# Shaping a minibinder for an FMN-binding domain

The target is an FMN-binding domain-containing protein from Bacillota.

Target sequence: MNKKFFLGALALVMLAGCGNANTGVDEEGAAASDAPATADAKTTSAEIEQDGATTKAEVTKEGDKVTAVSIDVIDEEGLSKKDLGDDYGMKAASTIEKEWYEQVEFLENYILENGVDSIKMTDDGKAENEDLKSGCTISIKTMVDAVKEAEAK

Starting minibinder: QMEYGDMTKEELREKFPTKEELRLMYLKVRFRFRFIEKLYKEGNYEEKKRERIELLYYIYREDYKIAKRVYRMLQ

Computed backbone of the complex, before any changes:
Amino acid sequence: MNKKFFLGALALVMLAGCGNANTGVDEEGAAASDAPATADAKTTSAEIEQDGATTKAEVTKEGDKVTAVSIDVIDEEGLSKKDLGDDYGMKAASTIEKEWYEQVEFLENYILENGVDSIKMTDDGKAENEDLKSGCTISIKTMVDAVKEAEAK
Amino acid sequence: QMEYGDMTKEELREKFPTKEELRLMYLKVRFRFRFIEKLYKEGNYEEKKRERIELLYYIYREDYKIAKRVYRMLQ
């Protein structure tokens, strides 16, 4: 049977191995050794609604340095496009053979490494930067705008 | 092809024990079908991918029919 079509059922079971914060992690020892977040870390967010869908961006800064970026789109039915994972179905048609969530993760990392203001876009809102196009060919304008709005807070 | 079409109502209730899990399955299957349907019918793809997109369109269309039946059955 096709597990991809039941990725909804199997992916509804977070045990499928993504984001596993499995128990048995002893106390604060591991948390204490993980000091990427400081008392100075500030997380801001912005949402842009377009055509019934909501683009969400979260940005974490330490001082003026962006240290985390998270982007998602919630459709008009309440369905998170990131949570779709491979159930989105984009990979088969994508010229770079990447799923929607993979391309958004590429964009997030690109923003962390290069800053959101480095991004240039075509008239239809797709990346013009060659090093961004290599991993992200979807429309990104609303996502970029949401990140900029979050960063300005 | 989606396996739900061959399952009993009791087996399906075990797979989707809550309305939320059932709704999520239905929405994901519908989304994937509508995405590929739009690509296929608008021709918004590279020509070398035509056969694969056409195949996926027909497969996902059948999966959507099954998902709709299951969704209604478990209401």
């Amino acid at each position: 049977m096709n597990k991809k079509f039941f990725l909804g059922a199997l992916a509804l079971v977070m045990l499928a191995g993504c984001g596993n914060a499995n128990t048995g992690v002893d106390e604060e020892g591991a948390a204490a050794s993980d000091a990427p977040a400081t008392a100075d870390a500030k997380t801001t967010s912005a949402e842009i609604e377009q055509d019934g869908a909501t683009t969400k961006a979260e940005v974490t800064k330490e001082g003026d340095k962006v240290t985390a970026v998270s982007i998602d789109v919630i459709d008009e039915e309440g369905l998170s496009k990131k949570d779709l994972g491979d159930d989105y179905g984009m990979k088969a048609a994508s010229t770079i053979e990447k799923e929607w969530y993979e391309q958004v993760e590429f964009l997030e990392n690109y923003i962390l490494e290069n800053g959101v203001d480095s991004i240039k876009m075509t008239d239809d809102g797709k990346a013009e930067n060659e090093d961004l196009k290599s991993g992200c060919t979807i429309s990104i304008k609303t996502m970029v705008d949401a990140v900029k709005e979050a960063e300005a807070k | 092809q989606m396996e739900y079409g061959d399952m009993t109502k009791e087996e399906l209730r075990e797979k989707f024990p809550t309305k939320e899990e059932l709704r999520l399955m239905y929405l994901k299957v519908r989304f994937r079908f509508r995405f590929i349907e739009k690509l296929y019918k608008e021709g918004n793809y590279e020509e070398k991918k035509r056969e694969r997109i056409e195949l996926l369109y027909y497969i996902y269309r059948e999966d959507y029919k099954i998902a709709k039946r299951v969704y209604r059955m478990l209401q």

All structures and binding outcomes here are computed predictions, not laboratory measurements.

## The binder's opening loop and first helix

What does p.Lys15Ile do in the binder's first helix? Predicted binding is essentially unchanged. The pose shifts, but neither the charged lysine nor the hydrophobic isoleucine keeps steady contact with the target. The starting sequence remains the working design.

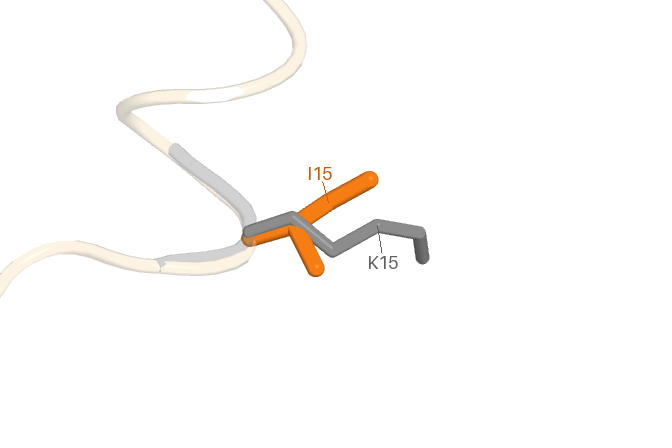
p.Lys15Ile with the old binder laid onto the new pose, old side chain gray and new orange; target residues, blue in these close-ups, are too distant to appear. Each close-up shows one of several predicted models, with close polar atoms joined by dashes; the text goes by what most predictions agree on, which may be fewer bonds.

How does p.Glu3Leu fare in the opening loop? It comes out level in the prediction and is not kept. Glutamate has no steady partner, whereas leucine packs against target Leu12. The pose also moves, and binder Arg23 loses its hydrogen bond to the backbone of target Glu77, so gain and loss may cancel.

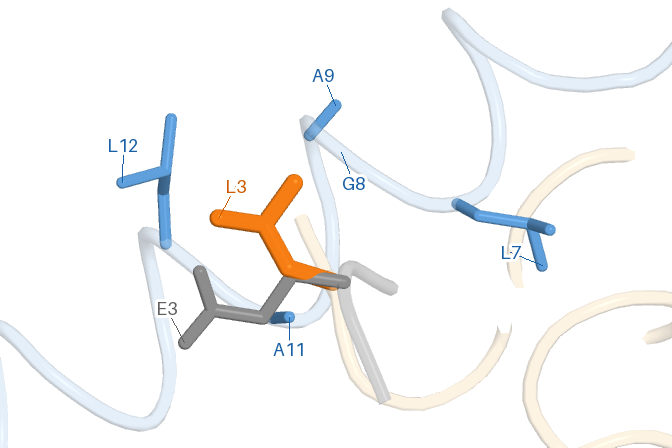
p.Glu3Leu near target Ala11 and Leu12, with the old binder laid onto the new pose.

## Helix 2 and the target's Leu79–Tyr88 surface

What happens with p.Lys15Val + p.Arg32Leu + p.Ile59Trp, spread across the three helices? The variant falls far behind in the prediction, with no reliable placement on the target. Of the original residues, only Arg32 has a steady contact, a salt bridge to target Asp87 that leucine cannot form. That loss is a plausible cause, though the trial does not isolate it.

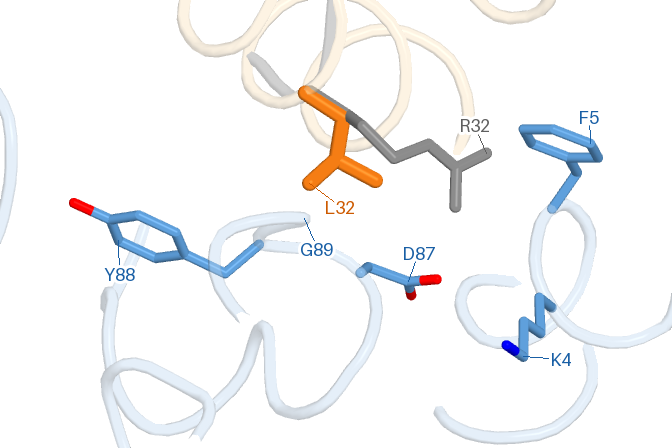
p.Arg32Leu near target Asp87 and Tyr88, laid onto the earlier pose.

What about p.Lys15Leu + p.Lys28Val + p.Arg32Tyr? This is a much poorer predicted binder, and its position is uncertain. In the working design, Lys28 rests against target Leu84 and Arg32 pairs with target Asp87. Removing both positive charges from helix 2 may suit this acidic neighborhood badly, but the mutations cannot be judged separately.

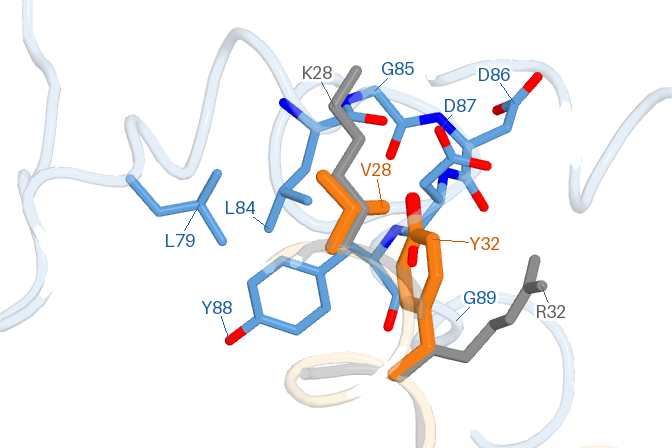
p.Lys28Val + p.Arg32Tyr near target Leu84 and Asp87, laid onto the earlier pose.

How does helix 2 respond to p.Phe31Met? The mutation is predicted to stabilize the complex, and it enters the working design. Phenylalanine packs against target Leu79, Lys81, Leu84 and Tyr88; methionine keeps these and also reaches Asp75. Its flexible hydrophobic chain may fit this surface more closely than a rigid ring.

The surroundings adjust too. Binder Arg30 and Arg34 gain salt bridges to target Glu76, while Arg32 trades its bridge to Asp87 for packing on Tyr88. Binder Lys49 lets go of target Ala93 and Glu97.

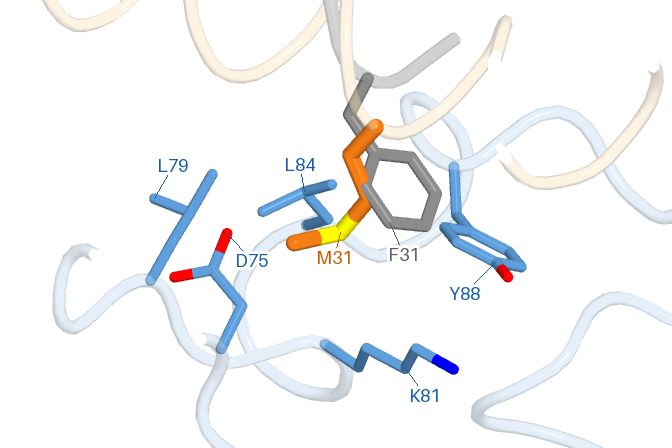
p.Phe31Met among target Asp75, Leu79, Lys81, Leu84 and Tyr88.

What does p.Phe35Val do one helical turn further on? It comes out far behind in the prediction, with no trustworthy binding arrangement. Phe35 spreads across target Tyr88, Gly89, Met90 and Ala93. Valine is hydrophobic too, but probably too short to cover that patch, and its branched shape is less comfortable in a helix.

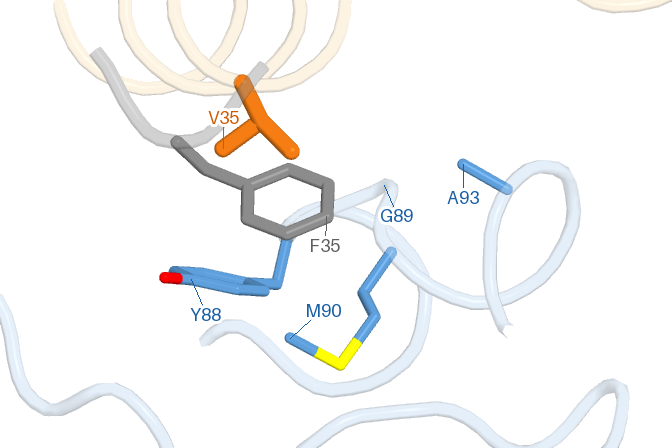
p.Phe35Val beside target Tyr88, Gly89, Met90 and Ala93.

Where does p.Arg23His + p.Arg30Glu + p.Tyr60Ser leave the design? Far behind in the prediction, and without a convincing docked structure. Arg23 forms a salt bridge with target Glu77, Arg30 bridges to Glu76 and Glu77, and Tyr60 only grazes Gly89. Histidine is mostly neutral and glutamate should repel this acidic loop, so charge is a likely, though unproven, explanation.

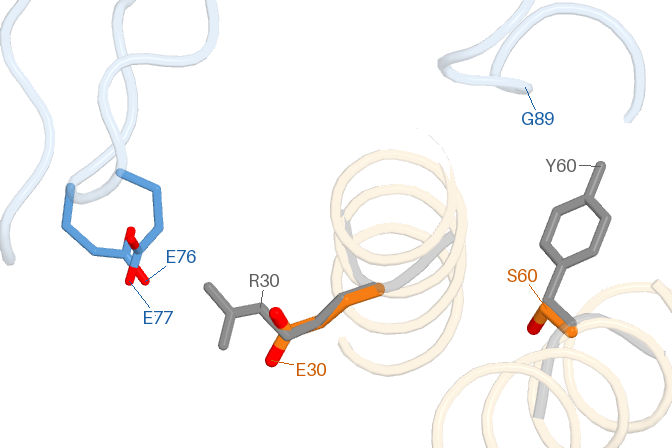
p.Arg30Glu + p.Tyr60Ser with target Glu76, Glu77 and Gly89, laid onto the earlier pose.

Does it matter if p.Lys28Arg exchanges one positive residue for another? Yes, it is predicted to destabilize the complex severely. Like lysine, arginine touches target Leu84 and forms a salt bridge with Asp87, but its packing moves from Asp87 to Leu79. Elsewhere, binder Arg32 loses target Gly89 and binder Leu56 loses target Ala93. The bulkier tip may nudge the helices out of place, though these modest changes hardly explain so large a drop.

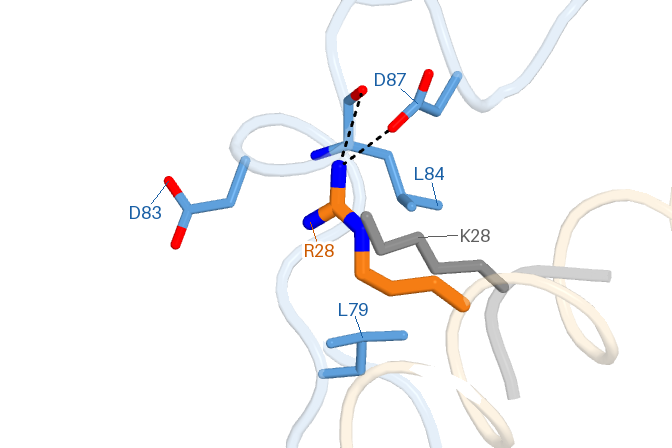
p.Lys28Arg beside target Leu79, Leu84 and Asp87.

What comes of p.Arg32Leu + p.Phe35Met + p.Leu39Glu, all along helix 2? The result is a far poorer predicted binder with no dependable pose. Beforehand, Arg32 lies against target Tyr88 and Gly89, Phe35 covers the patch running from Tyr88 to Ala93, and Leu39 brushes Ala93. Losing the ring or adding a charge beside this nonpolar patch could each contribute.

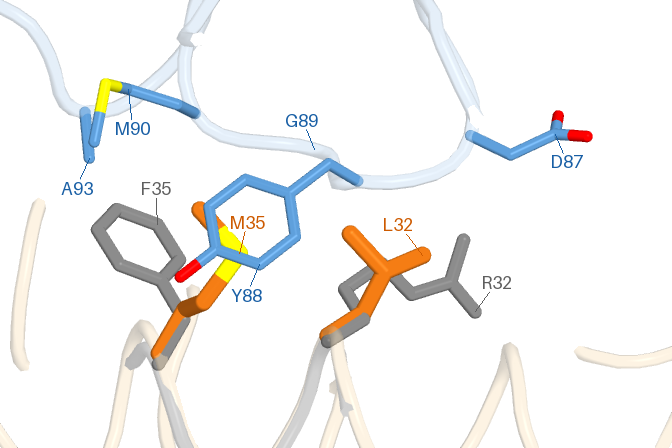
p.Arg32Leu + p.Phe35Met near target Tyr88, Gly89 and Met90, laid onto the earlier pose.

## Around the target's Ala93

How does p.Asp6Glu + p.Glu21Ser + p.Lys49Arg compare? It comes out ahead in the prediction, and all three mutations join the working design. Position 6 in the opening loop and position 21 in helix 2 have no steady target contact before or after. In helix 3, Arg49 keeps lysine's packing on target Thr95 and adds a hydrogen bond to the backbone of Ala93. That bond could explain the gain, but the other mutations may share the credit.

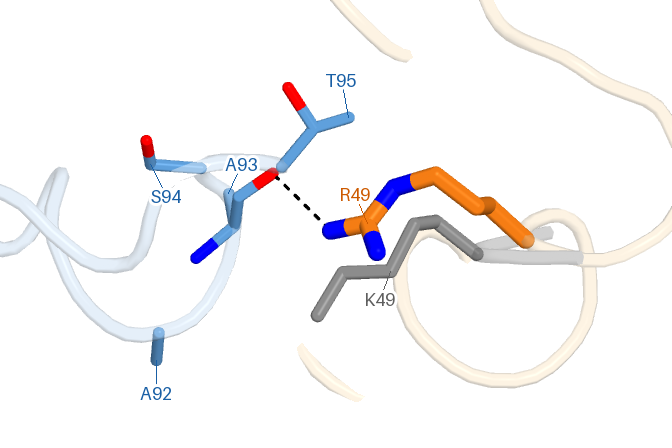
p.Lys49Arg beside target Ala93 and Thr95.

What is the effect of p.Ile53Ala in helix 3? It is predicted to destabilize the complex greatly. Isoleucine packs on target Ala93, while alanine makes no steady contact and the pose shifts. Binder Arg52 gains packing on target Ala92, but Arg30 loses its bridge to target Glu76, and Arg49 and Tyr60 lose hydrogen bonds to the target backbone at Ala93 and Gly89, respectively. Isoleucine's bulk seems to help seat the whole binder.

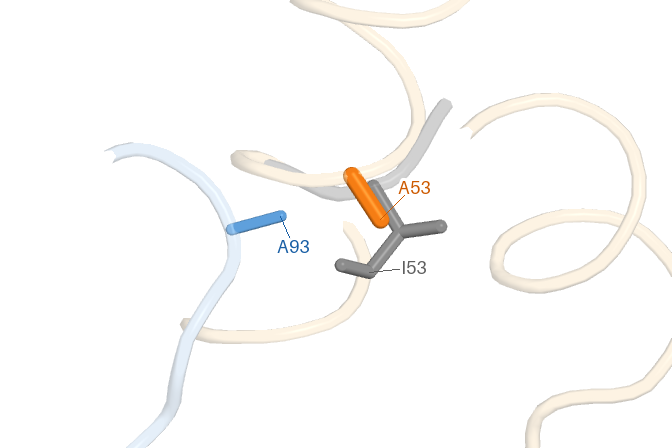
p.Ile53Ala opposite target Ala93.

And p.Met31Trp + p.Phe35Arg + p.Ile53Thr? The combination lands far behind in the prediction, its placement unresolved. Met31 normally sits among target Asp75, Leu79, Leu84 and Tyr88, while Phe35 and Ile53 both touch Ala93. Tryptophan may crowd the first site, and arginine and threonine bring polar groups to the second; any of these could be responsible.

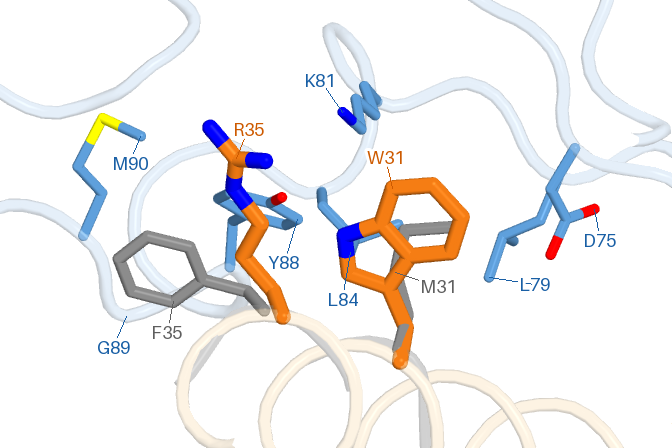
p.Met31Trp + p.Phe35Arg near target Leu79, Leu84, Tyr88 and Met90, laid onto the earlier pose.

What follows from p.Ile36Leu, a swap between isomers in helix 2? A much poorer predicted binder, for which no credible complex emerges. Ile36 makes only glancing contact with target Ala93, so the interface does not explain the result. Its branching may matter to how the binder's own helices pack.

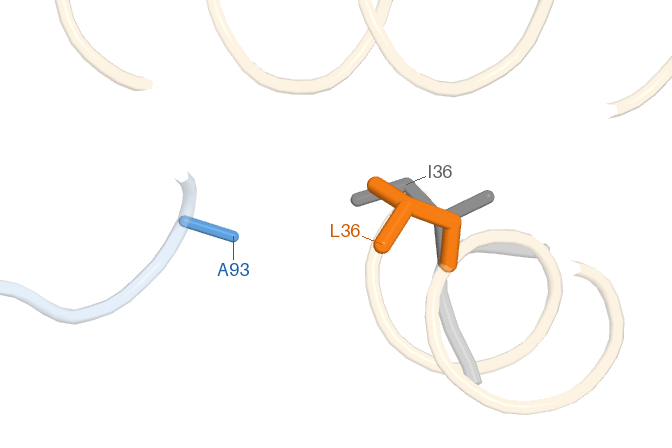
p.Ile36Leu near target Ala93.

## Across helices 2 and 3

How does the complex take p.Met31Tyr + p.Arg32Leu + p.Tyr60Gln? The trio is predicted to destabilize it sharply, leaving the binder's position in doubt. It puts a rigid ring back where Met31 meets target Leu79 and Leu84, and shortens the side chain that lies on target Tyr88 and Gly89. It also replaces Tyr60, which hydrogen-bonds to the Gly89 backbone. The individual costs are unknown.

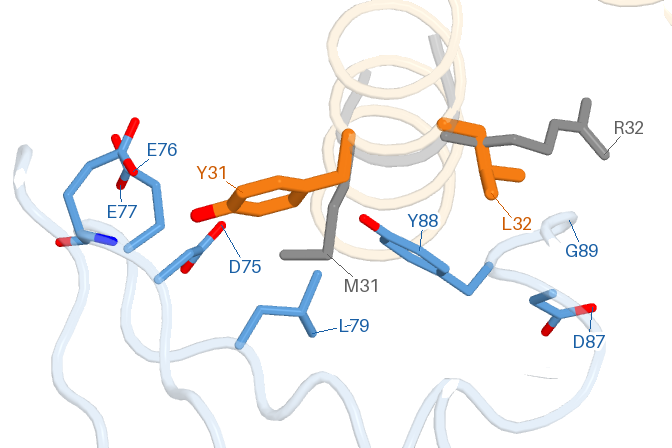
p.Met31Tyr + p.Arg32Leu near target Leu79, Tyr88 and Gly89, laid onto the earlier pose.

What does p.Leu27Asp do in helix 2? It trails by a wide margin in the prediction and yields no reliable pose. Leu27 packs against target Glu77. Aspartate offers less nonpolar surface and sets a negative charge beside another, which probably disrupts this part of the interface.

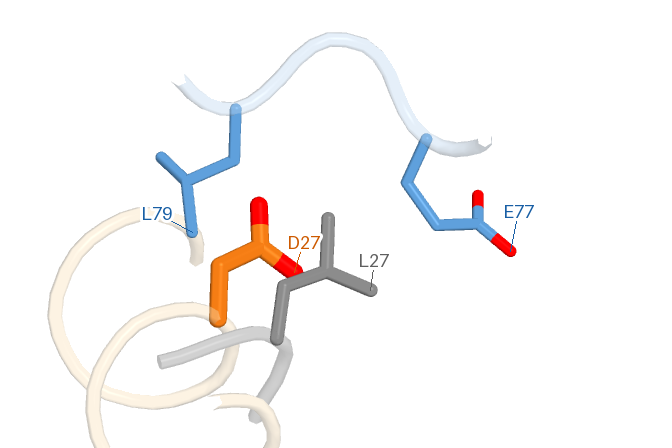
p.Leu27Asp beside target Glu77 and Leu79.

What is the outcome of p.Leu39Tyr + p.Arg52Leu + p.Leu56Pro? The variant is a far poorer predicted binder and cannot be placed with confidence. In the working design, Leu39 skims target Ala93, Arg52 hydrogen-bonds to the Ala92 backbone, and Leu56 packs on both alanines. Leucine's side chain cannot donate that bond and proline tends to break helices, so there are several possible causes.

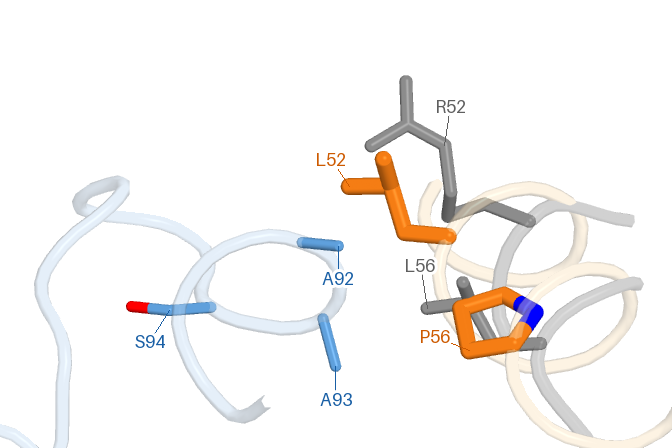
p.Arg52Leu + p.Leu56Pro near target Ala92 and Ala93, laid onto the earlier pose.

How about p.Arg23Lys + p.Ile36Trp + p.Arg49His? It comes out far behind in the prediction, with no clear way of docking. The mutations alter Arg23's partnership with target Glu77 and Arg49's contacts with target Ala93 and Thr95. They also put a large ring at position 36, where even leucine fares badly. That makes tryptophan a suspect, although it is not tested alone.

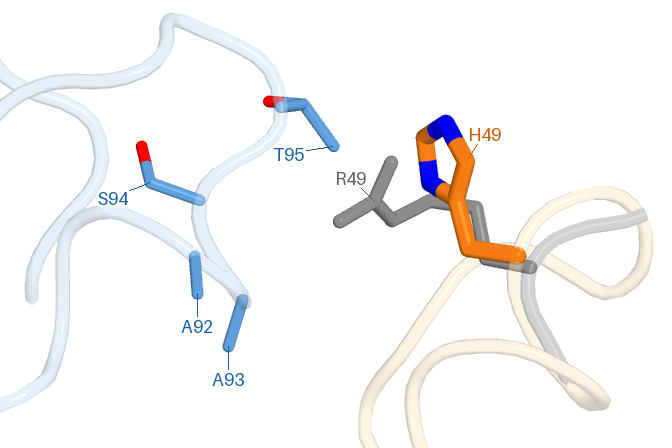
p.Arg49His near target Ala93 and Thr95, laid onto the earlier pose.

What happens when p.Glu20Phe alters the early part of helix 2? The mutation is predicted to destabilize the complex heavily, and no firm pose is found. Glu20 has no steady target contact, so lost contacts offer no explanation. An exposed aromatic ring might disturb the fold or encourage competing orientations.

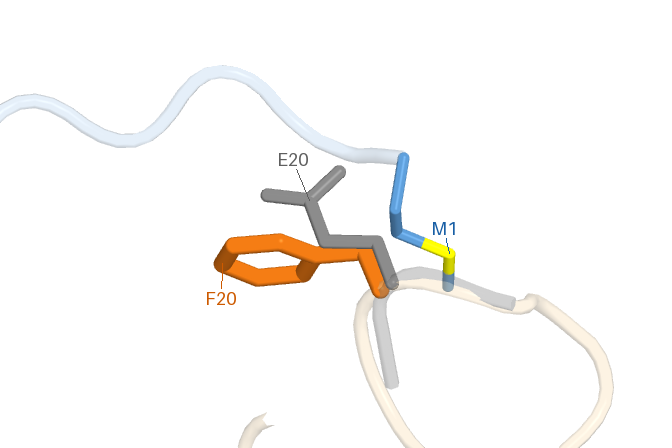
p.Glu20Phe near target Met1, laid onto the earlier pose.

What does p.Arg49Met do in helix 3? It gives a better predicted binder and is carried forward. Arginine hydrogen-bonds to the backbone of target Ala93 and packs on Thr95; methionine gives up the bond and packs against both residues. This suggests that flexible, nonpolar coverage suits the spot better than a charged hydrogen-bond donor.

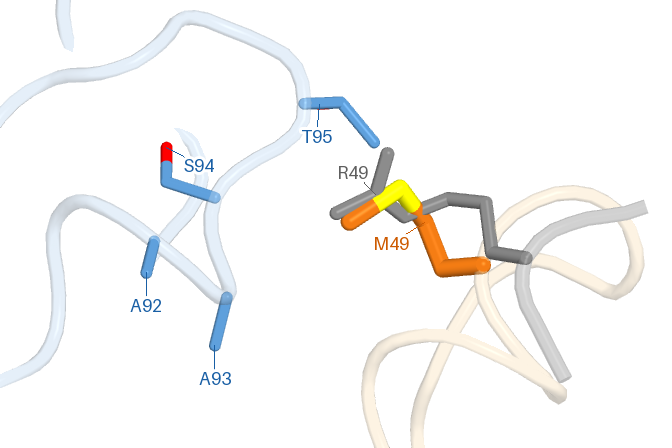
p.Arg49Met beside target Ala93 and Thr95.

## The whole interface

The best design overall carries p.Asp6Glu + p.Glu21Ser + p.Phe31Met + p.Lys49Met. It comes out far ahead of the start in the prediction, with a confidently modelled interface.

Final sequence: QMEYGEMTKEELREKFPTKESLRLMYLKVRMRFRFIEKLYKEGNYEEKMRERIELLYYIYREDYKIAKRVYRMLQ

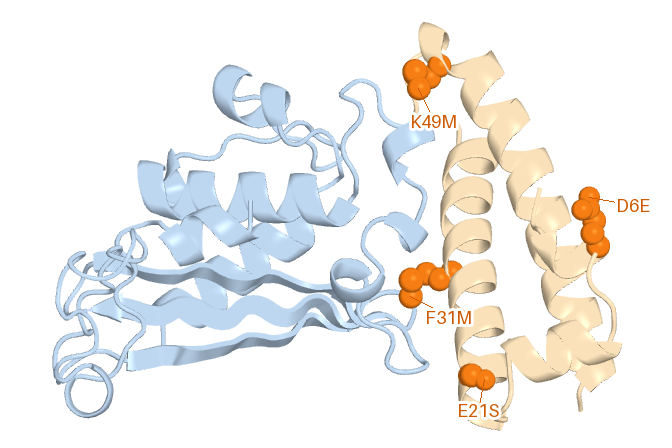
The final complex, with the target pale blue, the binder pale orange and side chains that differ from the start as orange spheres.

The predictions favor a hydrophobic center on the binder: flexible Met31 against target Leu79, Leu84 and Tyr88, and broad Phe35 across Tyr88, Gly89, Met90 and Ala93. From helix 3, they favor nonpolar cover around target Ala93, supplied by Met49, Ile53 and Leu56.

Around that center, the modelled interface meets the target's acids with positive charge. Binder Arg23, Arg30 and Arg34 pair with the Glu76–Glu77 loop, with Leu27 packing alongside, and binder Lys28 pairs with Asp87. Binder Arg32 and Tyr60 both contact target Gly89. These arginines and Tyr60 are never mutated alone, so their individual importance is less certain.

The predictions argue against shrinking binder positions 35 or 53, placing an acid at 27, or introducing a ring at 20. Even close substitutes deserve caution: lysine is strongly favored over arginine at 28, and isoleucine over leucine at 36.